Mutations in a minibinder against an Oscillospiraceae helix-turn-helix domain

The target was a helix-turn-helix domain from Oscillospiraceae.

Target sequence: MNEFGNRLKKIRIEKNMSQKDFASRANIDKSMMCRYENGEKRPTYEALCSIAREHNISLDYLCGLQQSGTVSLIGLTDGQADCVRLLIDAFHEYNNTVRKRLSDEQYRVLGQILAEFLK

Starting binder sequence: SALREAFRRFIDLVGDDDATDADVDEYEAFLERAIAETDSPRTRRGLEAILRGFRRSLRPYVRRRAAQ

Here is the predicted structure of the unmutated complex.
Amino acid sequence: MNEFGNRLKKIRIEKNMSQKDFASRANIDKSMMCRYENGEKRPTYEALCSIAREHNISLDYLCGLQQSGTVSLIGLTDGQADCVRLLIDAFHEYNNTVRKRLSDEQYRVLGQILAEFLK
Amino acid sequence: SALREAFRRFIDLVGDDDATDADVDEYEAFLERAIAETDSPRTRRGLEAILRGFRRSLRPYVRRRAAQ
Repeated sequence: MNEFGNRLKKIRIEKNMSQKDFASRANIDKSMMCRYENGEKRPTYEALCSIAREHNISLDYLCGLQQSGTVSLIGLTDGQADCVRLLIDAFHEYNNTVRKRLSDEQYRVLGQILAEFLK
Repeated sequence: SALREAFRRFIDLVGDDDATDADVDEYEAFLERAIAETDSPRTRRGLEAILRGFRRSLRPYVRRRAAQ
């Protein structure tokens, strides 16, 4: 069973990328990427790290060792990263105390904070 | 920190269907005090962004809801 190859293909398709583009961004030959996806070849540690780094996914997520639910802060400024961490913490606290789902309108109101940080 | 509390209270206020004009005014006053008191330019910029978002969307939203 080709769990890794299937996961790799799923990630690529979610990013709307061809095998060629997905491979070249990680400095891997298209033919080798095809072999990884089909289960014909197991990637080296270095290939896994390159894929994870260049496509901004955690190595654990790529290898199926954690649920989707982590995000990379690479490429954000220090201020942006701090803001994201604080917002995530605030959502955790809200969900733990209020136990109430926000409406679409309420989420749009929250989105205005993010819009202001982009200015 | 002031910035952490500002985010938490913003979300709480958005989700509080019973929030009043007094709650809105209290939160605005909190933000204005925190902006005035902080020595950190980064924290000040963050609080000012929250205050702009509050005035643009949250304050009008709560006041509309309260008028119903």

All structures and binding outcomes here were predicted by computation, and none was measured.

Round 1 tested Leu3Gly in the binder's first helix, and predicted affinity decreased. Leu3 had rested against target Leu86, whereas the glycine variant could not be placed reliably on the target. Glycine removes the side chain and tends to loosen a helix, and either effect may have contributed. Leu3 stayed.

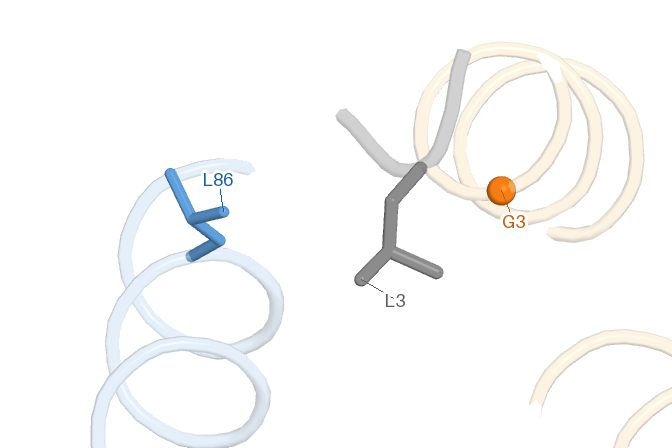
Leu3Gly beside target Leu86, with the old side chain in gray, the new residue in orange and the target in blue. Here and below, any dashes link polar atoms that lie close in one sampled model; only those that persist from model to model count as bonds in the text.

Round 2 made Ile11Ala in the same helix, which was inferior to the starting design by the score. Ile11 had packed against target Ala90, Tyr94 and Leu110. With alanine the binding arrangement became uncertain, suggesting that a methyl group was too small for this hydrophobic patch. The mutation was dropped.

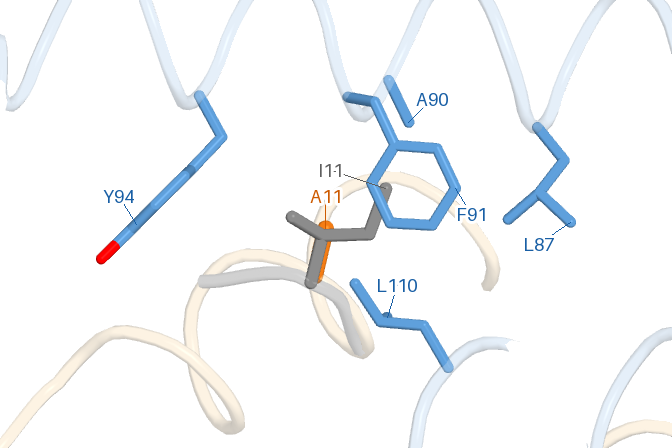
Ile11Ala among target Leu87, Ala90, Phe91, Tyr94 and Leu110.

In round 3, Tyr61Ile in the third helix decreased predicted affinity. The tyrosine had lain against target Glu105, Gln106 and Val109 and hydrogen bonded to Gln106. Isoleucine offers neither a broad ring nor a hydroxyl, which may explain why no dependable complex emerged. Tyr61 was retained.

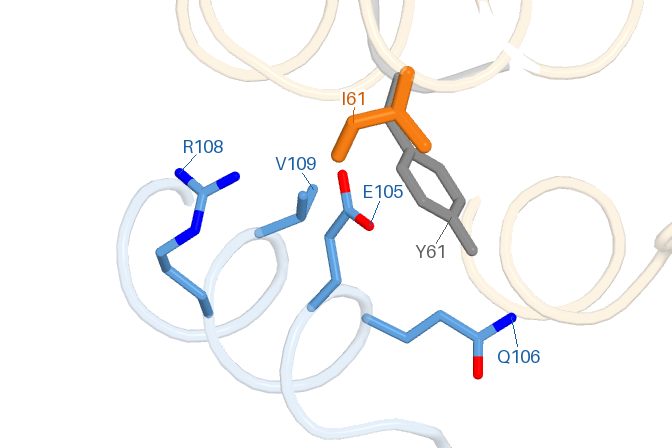
Tyr61Ile with target Glu105, Gln106, Arg108 and Val109.

Round 4 tested Phe10Leu in the first helix, and predicted affinity increased. Both side chains packed against target Leu110 and Ile113, while binder Phe7 lost contact with target Ile113 and binder Ser57 stopped packing against target Gln112. Leucine may have fitted more comfortably, but the contacts did not explain the gain. This became the best design so far.

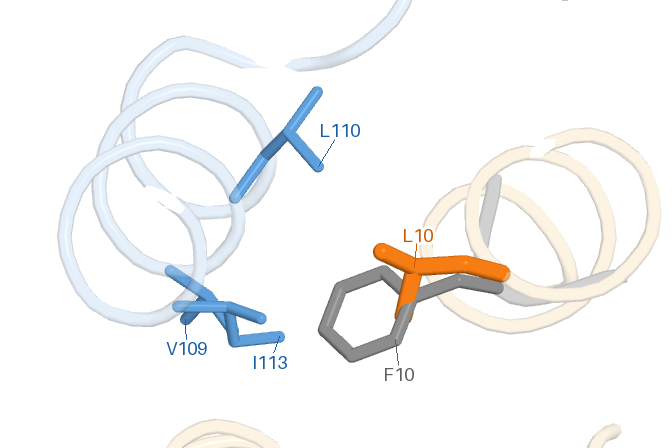
Phe10Leu next to target Val109, Leu110 and Ile113.

Round 5 introduced Gly15Thr at the end of the first helix and was inferior by the score to the best design so far. Gly15 had only grazed target Tyr94, Lys100, Leu102 and Gln106, and the variant's placement was unreliable. A branched side chain may have crowded this spot or strained the backbone. Glycine stayed.

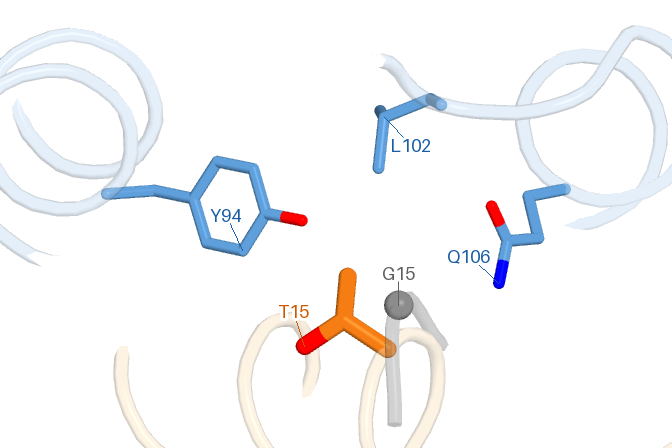
Gly15Thr near target Tyr94, Leu102 and Gln106.

In round 6, Leu3Gln left predicted affinity about the same. Glutamine still packed against target Leu86, and binder Arg42 and Ser57 gained packing against target Asp78 and Gln112, respectively. Together with the glycine result, this suggested that position 3 needed some side-chain length but tolerated a polar tip. Leucine was kept.

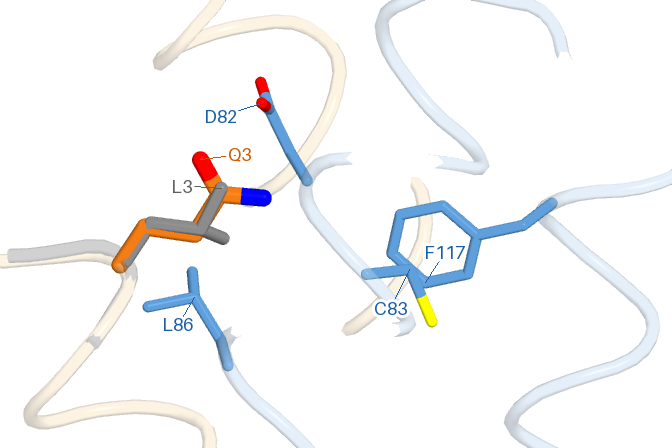
Leu3Gln with target Asp82, Cys83, Leu86 and Phe117.

Round 7 tested Ser57Ile in the third helix, which was roughly level by the score. Serine's hydrogen bond to target Gln112 gave way to packing against Gln112 and Ile113, and binder Arg52 gained a hydrogen bond to the backbone of target Glu116. The gains and loss apparently balanced, and Ser57 remained.

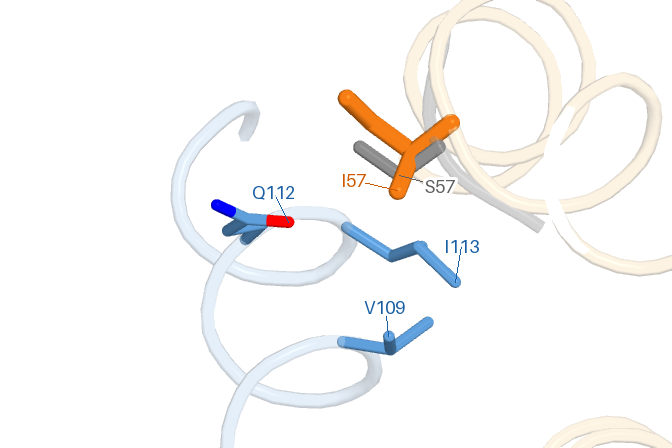
Ser57Ile beside target Val109, Gln112 and Ile113.

Round 8 made Ile11Val, which was superior by the score. In the best design so far, Ile11 had touched target Leu87, Ala90, Phe91 and Tyr94; valine exchanged Leu87 for Leu110 and kept the rest. Binder Leu3 gained packing against target Phe117, as did binder Ser57 against target Gln112, while binder Arg52 stopped packing against target Glu116. Given the alanine result, the patch seemed to prefer an intermediate size. Val11 was carried forward.

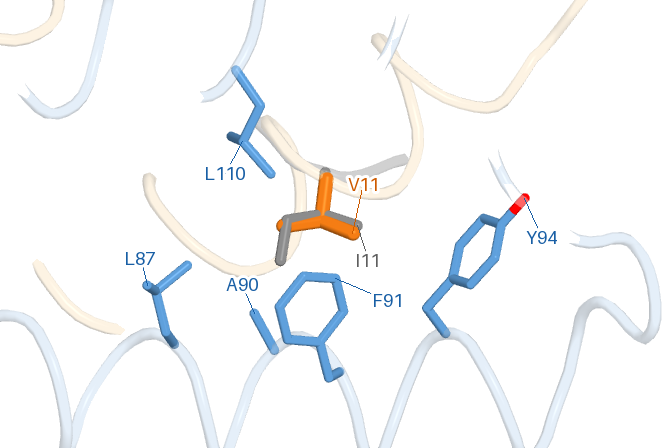
Ile11Val among target Leu87, Ala90, Phe91, Tyr94 and Leu110.

Round 9 combined Leu3Glu and Phe7Tyr in the first helix, and predicted affinity decreased. Position 3 kept target Leu86 but lost Phe117. Position 7 kept target Cys83, Leu86, Leu87 and Phe117 but lost Leu114, and binder Val11 lost target Leu110. A charge or a hydroxyl could be costly against this nonpolar surface, though their effects were not separated. Neither mutation was kept.

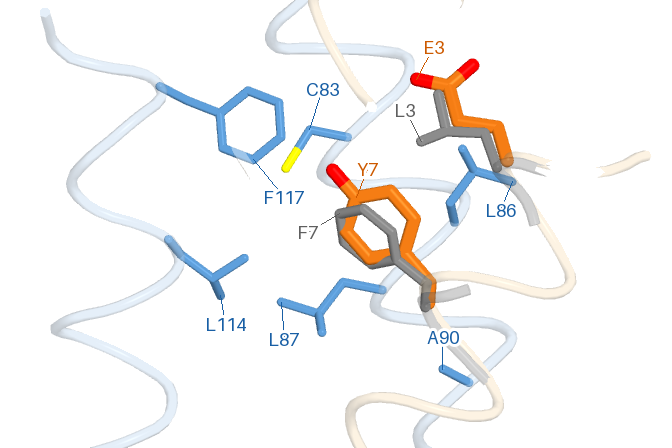
Leu3Glu and Phe7Tyr with target Cys83, Leu86, Leu87, Leu114 and Phe117.

Round 10 paired Val14Arg in the first helix with Arg56Asp in the third, and was far inferior by the score. Val14 had packed against target Gln106 and made a backbone hydrogen bond with it. Arg56 had formed a salt bridge with target Glu116, close to the like charge of Lys119. The variant had no trustworthy binding arrangement. Crowding at position 14 or repulsion between the new aspartate and target Glu116 could have been responsible, and both mutations were discarded.

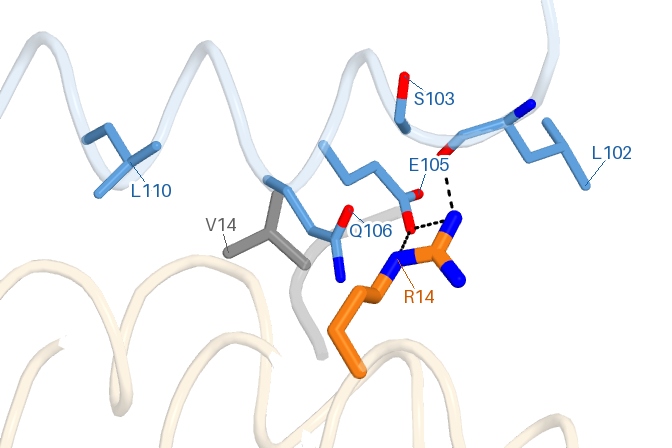
Val14Arg near target Leu102, Glu105, Gln106 and Leu110.

In round 11, Phe54Val in the third helix increased predicted affinity. Both residues only brushed target Ile113, so the contacts offered no explanation. The smaller side chain may have let the binder's own helices settle better. Val54 joined the best design so far.

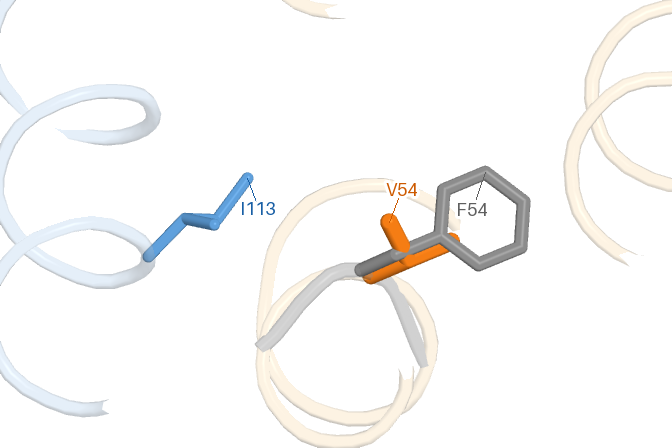
Phe54Val beside target Ile113.

Round 12 tested Ala49Ile, also in the third helix, and predicted affinity decreased. Isoleucine kept alanine's contact with target Glu116 and added Phe117. Contact with target Leu110 passed from binder Val11 to Val14, and binder Ser57 stopped packing against target Gln112. The branched side chain may have shifted the fit elsewhere, and it was not adopted.

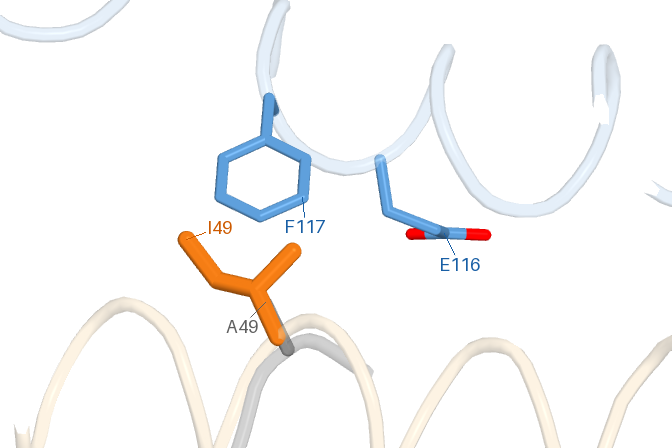
Ala49Ile next to target Glu116 and Phe117.

Round 13 combined Arg8Val in the first helix with Ala49Lys, and was superior by the score. Val8 kept arginine's packing against target Glu93 and added Ala90. Lys49 lay against target Glu116 and Phe117 and hydrogen bonded to the backbone of Lys119. Binder Asp12 gained a salt bridge with target Arg99, and binder Asp16 gained packing against it. Binder Arg4 shifted its packing from target Leu86 to Asp89, and binder Phe7 lost target Cys83. Lysine's flexible stem and polar tip may have suited this edge better than isoleucine, but neither mutation was tested alone. Both were carried forward.

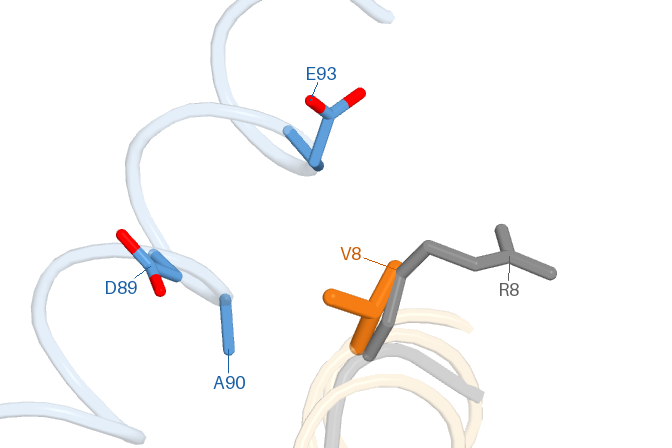
Arg8Val with target Asp89, Ala90 and Glu93.

Round 14 made Arg4Trp in the first helix, which was inferior by the score. Arg4 had formed a salt bridge with target Asp89. Tryptophan hydrogen bonded to that residue and packed against target Leu86, Asp89 and Glu93, but binder Asp12 and Asp16 lost their salt bridges to target Arg99. The wider packing apparently did not repay the lost charge pairing. Arg4 stayed.

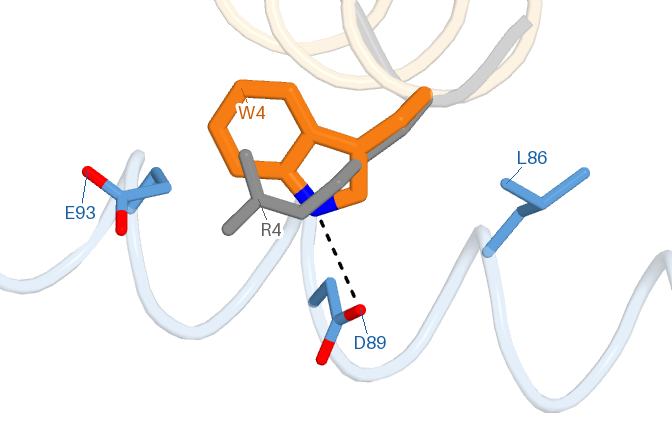
Arg4Trp beside target Leu86, Asp89 and Glu93.

In round 15, Asp12Phe in the first helix left predicted affinity essentially unchanged. The ring lay against target Glu93, Tyr94, Thr97 and Val98, and binder Gly15 gained a backbone hydrogen bond with target Lys100. These contacts seemed to offset the loss of the salt bridges from binder Asp12 and Asp16 to target Arg99. Asp12 was retained.

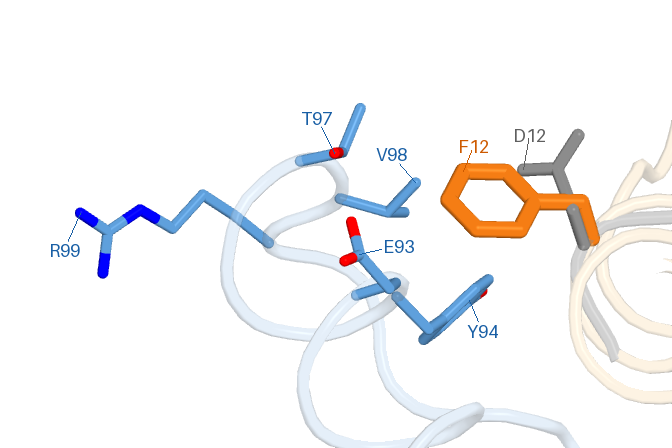
Asp12Phe among target Glu93, Tyr94, Thr97, Val98 and Arg99.

Round 16 paired Asp12Thr with Val54Trp, and predicted affinity decreased sharply. Thr12 scarcely reached target Tyr94, and Trp54 only skimmed target Ile113. The salt bridges to target Arg99 disappeared and binder Arg56 stopped packing against target Glu116, although binder Leu58 gained target Ile113. Threonine lacked phenylalanine's compensating packing, and tryptophan may have crowded the binder's helices, but either could have driven the decline. Neither was kept.

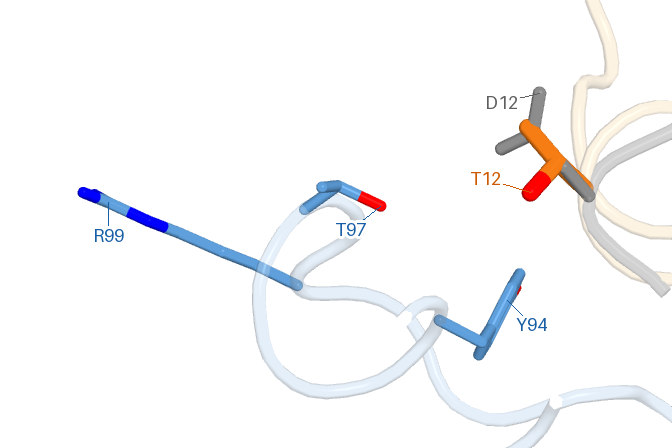
Asp12Thr near target Tyr94, Thr97 and Arg99.

The best design overall came from round 13. It carried Arg8Val, Phe10Leu, Ile11Val, Ala49Lys and Phe54Val, and was far superior to the start by the score.

Final binder sequence: SALREAFVRLVDLVGDDDATDADVDEYEAFLERAIAETDSPRTRRGLEKILRGVRRSLRPYVRRRAAQ

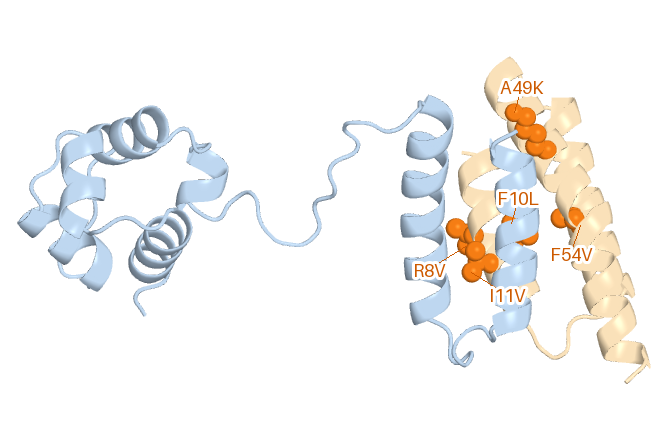
The final complex, with the target in pale blue, the binder in pale orange and side chains that differ from the start as orange spheres.

The predictions favored a first helix with a closely fitted hydrophobic face. Binder Phe7 covered target Leu86, Leu87, Leu114 and Phe117; binder Leu10 met target Leu110 and Ile113; and binder Val11 met target Ala90, Phe91, Tyr94 and Leu110. Moderate size suited positions 10 and 11, while position 3 accepted leucine or glutamine. In the third helix, the predictions favored tyrosine at 61 against target Glu105, Gln106 and Val109, and valine over phenylalanine at 54. Lysine at 49 was favored together with valine at 8, and position 57 accepted serine or isoleucine.

Around this core, the preferred model paired binder Arg4, Arg56 and Arg64 with target Asp89, Glu116 and Glu105, respectively. Binder Asp12 and Asp16 faced target Arg99, and binder Asp17 faced target Lys100, although phenylalanine served about as well at 12. The predictions disfavored glycine at 3, tryptophan at 4, alanine at 11, threonine at 15 and isoleucine at 49 or 61. Judged only as pairs, they also disfavored added polarity at 3 and 7, arginine at 14 with a charge reversal at 56, and threonine at 12 with tryptophan at 54.